Refining a minibinder against an archaeal DUF91 protein

The target was a DUF91 domain-containing protein from an archaeon, possibly a single domain of it: MEQLLADIIENLKSIDIYKITHIQNETDFEKFVYNRLDEILDKKINLMTQSRTYKEGREVRPDIIIGKDDILIELKYDLKGINDIYRLYYQAVKYSKRANYALILCVHDPDEILLKNDIKDLESVEKVKLVHIY

The starting design was a 76-residue minibinder: VSERVRRMYEDILELLKDMLPEEELEQFRREFEELVKNNKDGDEEALEEALLKLFPKYFRIYRERKEREERERRQQ

Structure prediction before any mutation:
């Protein structure tokens, strides 16, 4: 599992989003990342996307689930303000408790909102890995 | 209070229930009630933003409590 996690993180870090002209929103970003993971993961490893439409009353789900909640991925495209940071904190704590091994926060932050708002506490959340996509 | 904000409040409360004792949970509930009371214009986006801002505050309280407990364990 540690090697799988390291391979996923390394692959995600290699993404150059500015060379990928078909990504214009978070849905496009999610599809791109899902397809990339589908290409690199062993076919016997379960890989799922979850609807961003909340089911009434009960459960918010991370964007990508690998295995049986082994590695969870939350994607953020084009962070714009402090409210996005507060929401990311909430999701980090919520999903890290669900993940068996790791939660990856995969973030495209062209305006450097995360850097401007000191996010060291976010990286201190257990099992959380922050990956910046440039 | 909109359905979206109510669900977010309940999600946060459920998370904090596993992290904090009842005293601090009750404080969180009272702060949310105050946010709703102060939202005289019914601006649901402002209410959502204010609610989201409360979560880092209570997460910090949890983390500080865990650090204090760790220090006390080592001193025994």
């Amino acid at each position: 599992m540690e090697q799988l996690l390291a391979d996923i993180i390394e692959n995600l870090k290699s993404i150059d989003i500015y060379k990928i002209t078909h990504i214009q929103n978070e849905t496009d970003f999610e599809k791109f990342v899902y397809n990339r993971l589908d290409e690199i993961l062993d076919k016997k490893i379960n890989l799922m996307t979850q609807s961003r439409t909340y089911k009434e009353g009960r459960e918010v789900r991370p964007d990508i689930i690998i295995g049986k909640d082994d590695i969870l991925i939350e994607l953020k495209y084009d962070l714009k303000g402090i409210n996005d940071i507060y929401r990311l904190y909430y999701q980090a704590v919520k999903y890290s408790k669900r993940a068996n091994y790791a939660l990856i926060l995969c973030v495209h932050d062209p305006d450097e909102i995360l850097l401007k708002n000191d996010i060291k506490d976010l990286e201190s959340v257990e099992k959380v890995k922050l990956v910046h996509i440039y | 209070v909109s359905e979206r904000v109510r669900r977010m409040y309940e999600d946060i409360l459920e998370l904090l229930k596993d992290m904090l004792p009842e005293e601090e949970l009750e404080q969180f509930r009272r702060e949310f009630e105050e946010l709703v009371k102060n939202n005289k214009d019914g601006d649901e986006e402002a209410l959502e933003e204010a609610l989201l801002k409360l979560f880092p505050k209570y997460f910090r309280i949890y983390r500080e409590r865990k650090e204090r407990e760790e220090r006390e364990r080592r001193q025994q």

The site centred on a helical surface where target Tyr86, Tyr89, Tyr90 and Val93 formed a largely hydrophobic patch, bordered by the basic Arg87, Lys94 and Lys97. The binder covered it with helices 1 and 3. All structures and effects on binding described here were computed, not measured in a laboratory. Each mutant was built on the best design so far, the incumbent, and compared with it.

The first mutant combined p.Glu49Tyr and p.Lys53Val in helix 3, where Glu49 rested against target Asn83 and Lys53 against target Tyr86. With these mutations, the interaction was predicted to be disfavoured, and the starting design stayed. The mutant could not be placed reliably on the target, so its contacts offered no explanation.

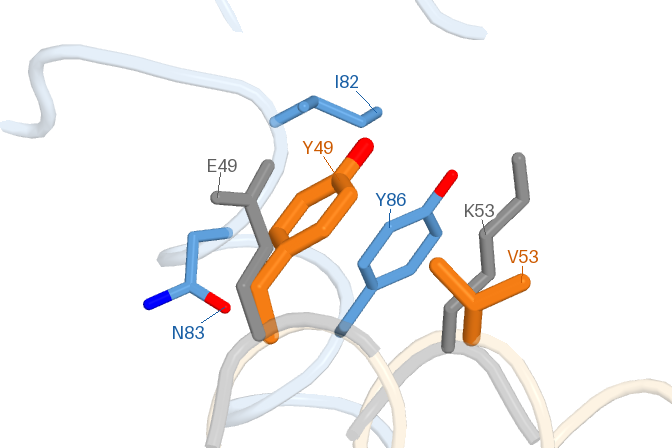
Mutations p.Glu49Tyr and p.Lys53Val are overlaid on the earlier pose, with old side chains gray, new ones orange, and target Ile82, Asn83 and Tyr86 blue. Only one of the repeated predictions is pictured each time, with dashes for its possible hydrogen bonds; the discussion ignores those that don't recur across predictions.

Further along helix 3, p.Phe59Tyr added a hydroxyl to a ring touching target Tyr89, Val93 and Val125. This mutant showed improved predicted binding and became the incumbent. Tyr59 still met both valines, though no longer Tyr89. A ring with a polar tip may suit the edge of the patch, but the contacts alone did not explain the gain.

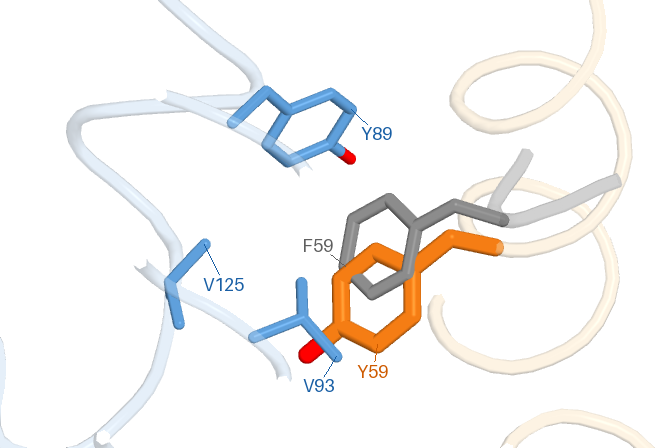
Mutation p.Phe59Tyr is shown with target Tyr89, Val93 and Val125.

The next mutant carried p.Arg4Lys, p.Arg7Met and p.Ile12Leu in helix 1, with p.Arg60Tyr in helix 3. Arg4 had no lasting partner, Arg7 hydrogen-bonded to the backbone of target Gly57, Ile12 touched target Tyr90, and Arg60 formed a salt bridge with target Asp121. Together they pushed predicted binding downward and were dropped. Lys4 sat near the like-charged target Arg87, Met7 lay against target Arg58, Leu12 kept the Tyr90 contact, and Tyr60 only grazed Asp121. Losing the salt bridge may have contributed, despite a new hydrogen bond from the backbone of binder Leu15 to target Lys97.

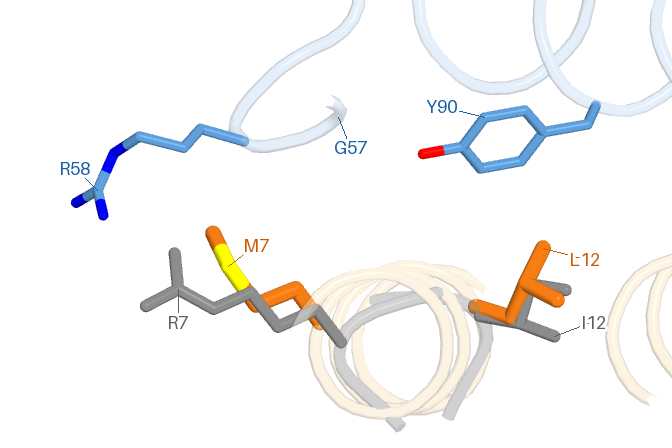
Mutations p.Arg7Met and p.Ile12Leu are shown with target Gly57, Arg58 and Tyr90.

Another mutant joined p.Arg7Met to p.Ile12Tyr, p.Pro56Leu and p.Tyr59Leu. On the target, Arg7 had contacted Gly57, Ile12 had met Tyr90, Pro56 had touched Tyr89, and Tyr59 had covered Val93 and Val125. The set left a far weaker predicted binder and was discarded. No dependable binding arrangement emerged. Reshaping several packing residues across both helices plausibly spoiled the fit, though no single mutation could be blamed.

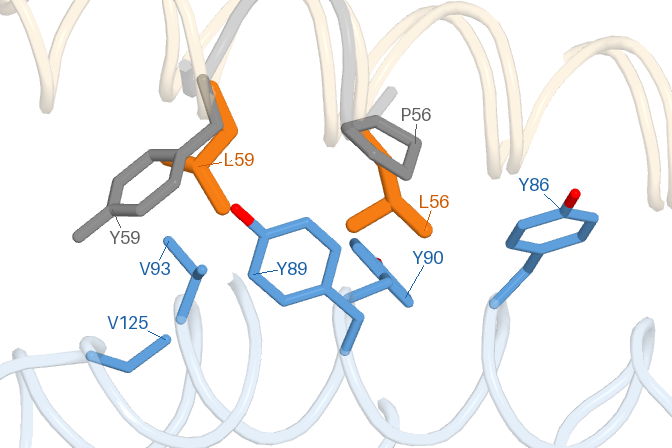
Mutations p.Tyr59Leu and p.Pro56Leu are overlaid on the earlier pose beside target Tyr86, Tyr89, Tyr90, Val93 and Val125.

Next came p.Leu15His in helix 1, with p.Leu52Ala, p.Lys53Arg and p.Phe55Tyr in helix 3. Leu15 lay against target Tyr90, Lys94 and Lys97, Leu52 against target Arg87 and Tyr90, Lys53 against target Tyr86, and Phe55 against target Tyr89, Tyr90 and Val93. The modelled interaction was strongly disfavoured, and the incumbent stood. The binder's position became uncertain, perhaps because the set removed hydrophobic bulk and brought polar groups into the middle of the interface.

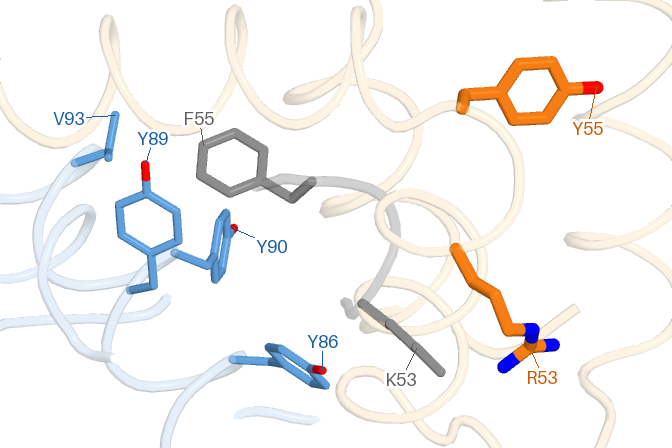
Mutations p.Lys53Arg and p.Phe55Tyr are overlaid on the earlier pose beside target Tyr86, Tyr89, Tyr90 and Val93.

The single mutation p.Arg4Gln removed a charge early in helix 1, at a residue with no persistent target contact. The mutant showed essentially unchanged predicted binding and was not kept. Gln4 found no regular partner either, suggesting that the position contributed little in this design.

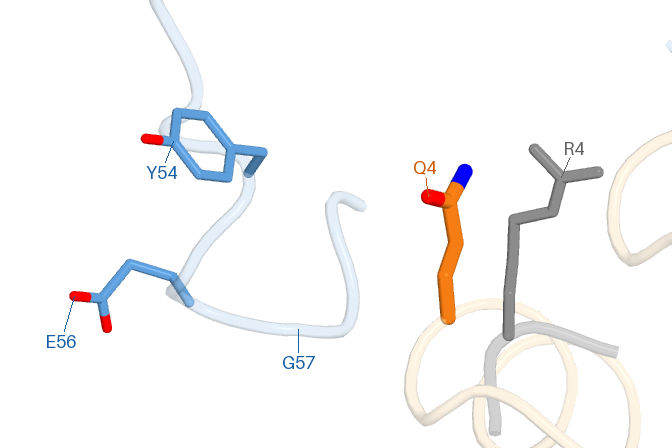
Mutation p.Arg4Gln is shown with target Tyr54, Glu56 and Gly57.

In helix 3, p.Glu48Met and p.Leu52Ala changed two neighbours of target Arg87. Glu48 formed a salt bridge with it, while Leu52 pressed against both it and target Tyr90. The pair pushed computed binding downward and was set aside. No trustworthy model of the complex resulted. Methionine cannot form a salt bridge and alanine fills less space than leucine, so either loss could have mattered.

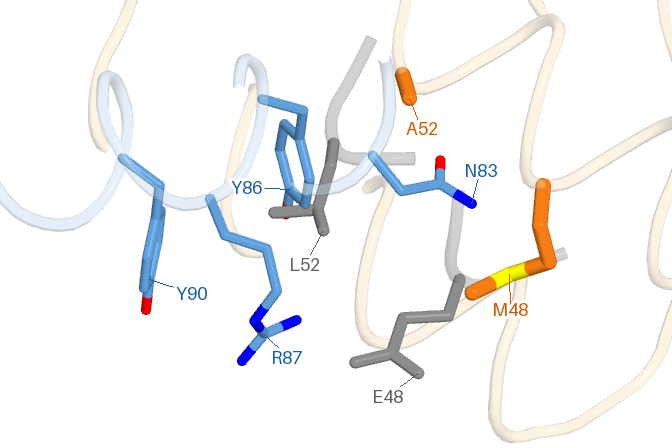
Mutations p.Leu52Ala and p.Glu48Met are shown with target Asn83, Tyr86, Arg87 and Tyr90.

The following mutant paired p.Leu15Ile with p.Glu49Arg. Leu15 touched target Tyr90, Lys94 and Lys97, and Glu49 hydrogen-bonded to target Asn83. The pair left a binder predicted to be about equally good, so the incumbent remained. Ile15 retained only Lys94, Arg49 touched Asn83 without the hydrogen bond, and binder Met8 settled against Tyr90. That added packing may have offset the losses.

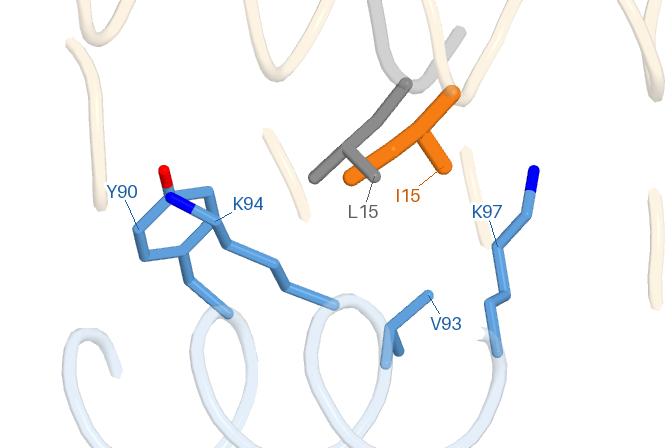
Mutation p.Leu15Ile is shown with target Tyr90, Val93, Lys94 and Lys97.

With p.Arg63Ser, a helix 3 residue that hydrogen-bonded to target Ser124 was shortened. The interaction was predicted to be largely unaffected, and Arg63 was retained. Ser63 made no consistent contact with the target. The lost bond was probably worth little, as is common at an interface rim where water can take a partner's place.

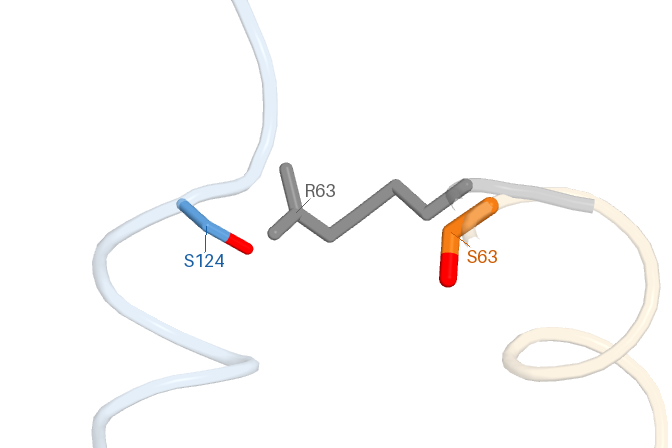
Mutation p.Arg63Ser is shown with target Ser124.

Mutations p.Glu49Asn and p.Phe55Leu were then combined. Glu49 touched and hydrogen-bonded to target Asn83, while Phe55 sat among target Tyr89, Tyr90 and Val93. The mutant showed greatly improved predicted binding and became the incumbent. Asn49 still touched Asn83 without the hydrogen bond, and Leu55 kept the partners of Phe55. Binder Asp18, Leu52 and Pro56 gained packing against target Lys97, Tyr86 and Asp121, respectively, while binder Leu15 left Tyr90. The helices may have seated better overall, but neither mutation could be credited alone.

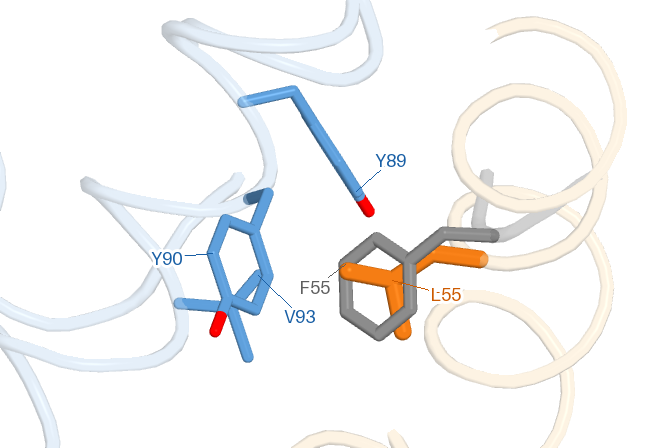
Mutation p.Phe55Leu is shown with target Tyr89, Tyr90 and Val93.

On that background came p.Glu48Ile, p.Leu55Phe, p.Pro56Phe and p.Glu67Arg, all in helix 3. Glu48 paired with target Arg87, Leu55 touched target Tyr89, Tyr90 and Val93, Pro56 met target Tyr89 and Asp121, and Glu67 had no stable partner. The set pushed predicted binding upward and was carried forward whole.

Ile48 only brushed Arg87, the restored Phe55 met Tyr90 and Val93, Phe56 lay against target Tyr86 and Tyr89, and Arg67 formed a salt bridge with Asp121. Binder Met8 reached target Glu59, and binder Leu15 gained Tyr90 and Val93. Binder Asp18 lost its packing against target Lys97, and binder Tyr59 and Tyr62 lost hydrogen bonds to target Glu126. Aromatic packing and a better charge match plausibly outweighed these losses, although the mutations were not tested separately.

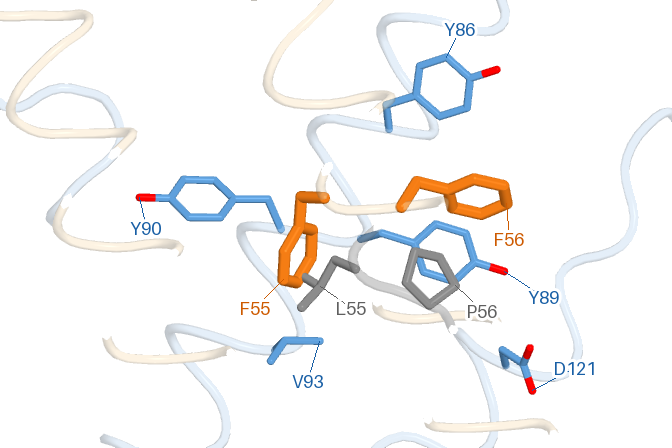
Mutations p.Leu55Phe and p.Pro56Phe are shown with target Tyr86, Tyr89, Tyr90, Val93 and Asp121.

Back in helix 1, p.Arg7Tyr replaced a residue that by now only skimmed target Glu56, Gly57 and Val60. It left a binder expected to be about as good and was not adopted. Tyr7 leaned on Val60, but this contact with a peripheral loop apparently added little.

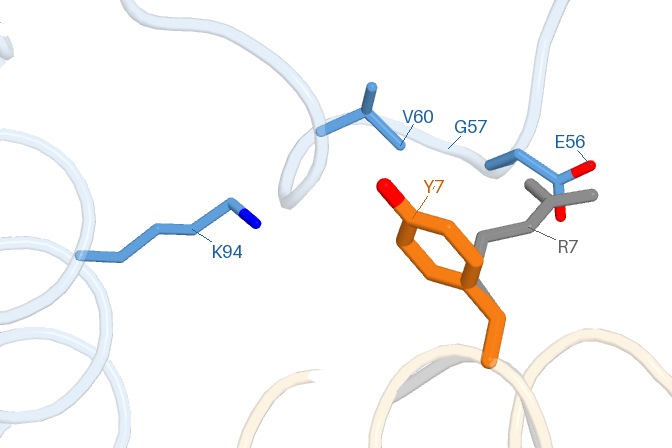
Mutation p.Arg7Tyr is shown with target Glu56, Gly57, Val60 and Lys94.

Mutation p.Leu15Gln put a polar amide where leucine nestled among target Tyr90, Val93, Lys94 and Lys97. The computed interaction was disfavoured, so Leu15 stayed. Gln15 touched only Lys94, and the salt bridge from binder Asp18 to Lys97 disappeared. Lysines have long hydrocarbon stems, so together with the tyrosine and valine they probably offered a surface better matched to a nonpolar side chain.

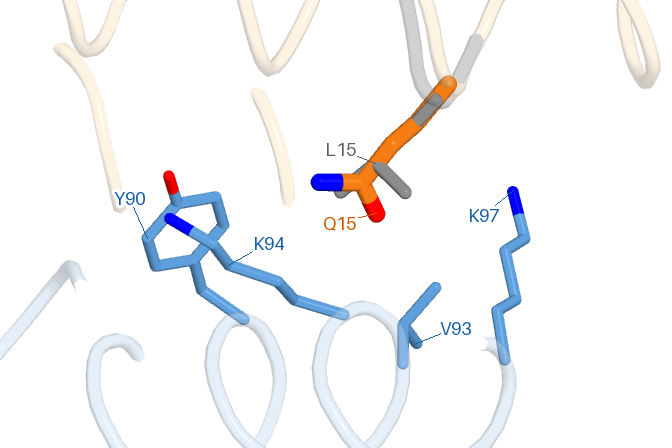
Mutation p.Leu15Gln is shown with target Tyr90, Val93, Lys94 and Lys97.

The pair p.Arg4Glu and p.Arg7Gln made helix 1 more negative. In this incumbent Arg4 formed a salt bridge with target Glu59 while lying near target Arg87, and Arg7 lightly touched target Glu56, Gly57 and Val60. The mutant showed reduced predicted binding and was dropped. Neither new residue held a target contact. Binder Met8 left Glu59, binder Asp11 lost its hydrogen bond to target Tyr90, and binder Arg63 no longer rested on target Asp121. The acidic target loop may have repelled the more negative helix.

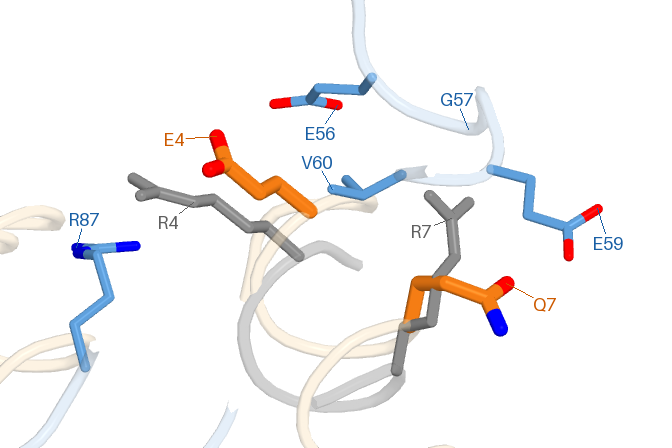
Mutations p.Arg4Glu and p.Arg7Gln are shown with target Glu56, Gly57, Glu59, Val60 and Arg87.

Mutation p.Tyr59Lys exchanged a ring, then lying against target Tyr89 and Val93, for a flexible charged chain. It pushed modelled binding sharply downward, and Tyr59 was kept. Lys59 touched only Tyr89. Binder Phe55 gained Tyr89 and binder Phe56 gained target Asp121, but binder Arg67 lost its salt bridge to Asp121. The likely cost was lost packing on Val93 and a charge placed against a hydrophobic surface.

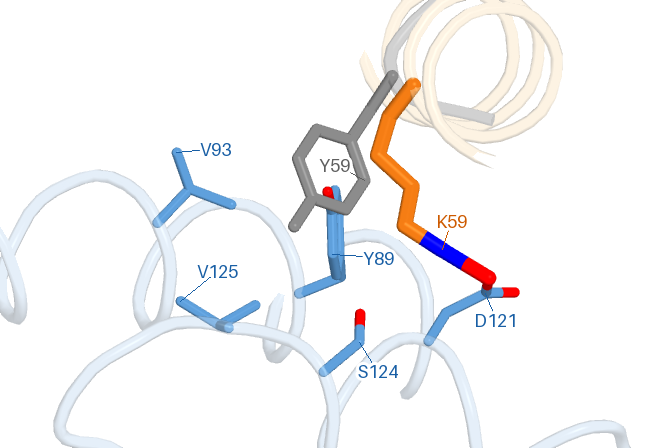
Mutation p.Tyr59Lys is shown with target Tyr89, Val93, Asp121, Ser124 and Val125.

Mutations p.Phe55Tyr and p.Phe56Trp enlarged adjacent rings, of which Phe55 touched target Tyr90 and Val93, and Phe56 touched target Tyr86 and Tyr89. The interaction was predicted to be strongly disfavoured, and the incumbent stood. Tyr55 lost Val93, while Trp56 kept the partners of Phe56. A poorly accommodated hydroxyl at position 55 would fit both mutants that carried it, though the bulk of tryptophan could also have contributed.

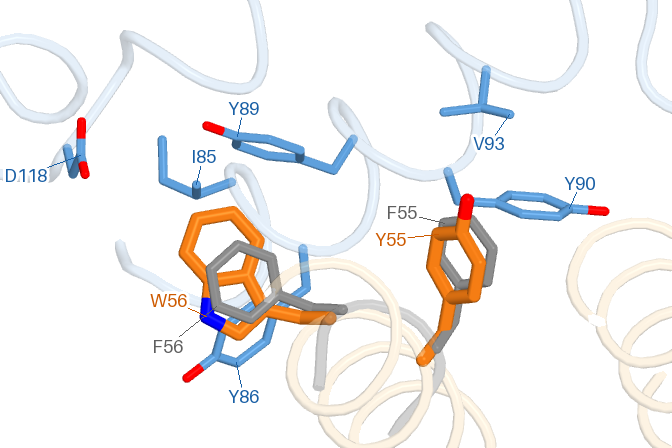
Mutations p.Phe56Trp and p.Phe55Tyr are shown with target Ile85, Tyr86, Tyr89, Tyr90, Val93 and Asp118.

The best design overall therefore carried p.Glu48Ile, p.Glu49Asn, p.Pro56Phe, p.Phe59Tyr and p.Glu67Arg, with position 55 back at phenylalanine. It was predicted to bind far better than the start, and its interface was modelled with confidence.

Its sequence was: VSERVRRMYEDILELLKDMLPEEELEQFRREFEELVKNNKDGDEEALINALLKLFFKYYRIYRERKRREERERRQQ

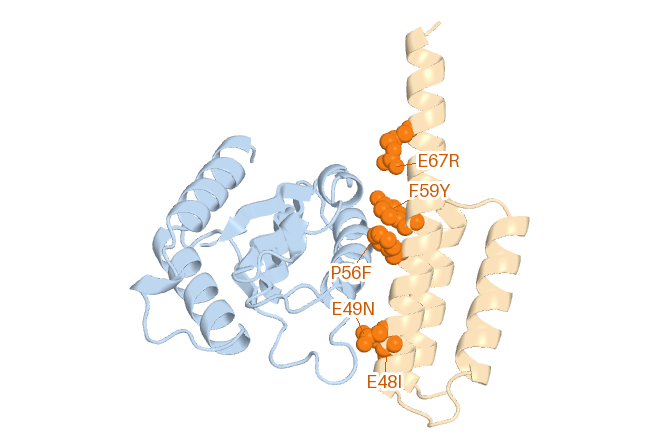
The whole final complex is shown with the target pale blue, the binder pale orange, and side chains that differ from the start as orange spheres.

Against this target, the predictions favoured a hydrophobic core of binder positions 8, 12, 15, 52, 55, 56 and 59 covering target Tyr86, Tyr89, Tyr90 and Val93. Single mutations gave the clearest guidance: leucine over glutamine at 15, and tyrosine over phenylalanine and especially lysine at 59. Combined mutations suggested leucine at 52, phenylalanine or leucine at 55, phenylalanine at 56, and asparagine at 49 beside target Asn83.

Around that core, the favoured design matched charges. Binder Asp11, Asp18 and Glu45 faced target Lys94, Lys97 and Arg87, respectively, while binder Arg4 met target Glu59, and binder Arg60 and Arg67 met target Asp121. Binder positions 7 and 63 each tolerated a substitution. The predictions argued against polar side chains at 15, lysine at 59 and a more acidic start to helix 1, and, less certainly because other mutations accompanied them, against alanine at 52, tyrosine at 55 and tryptophan at 56.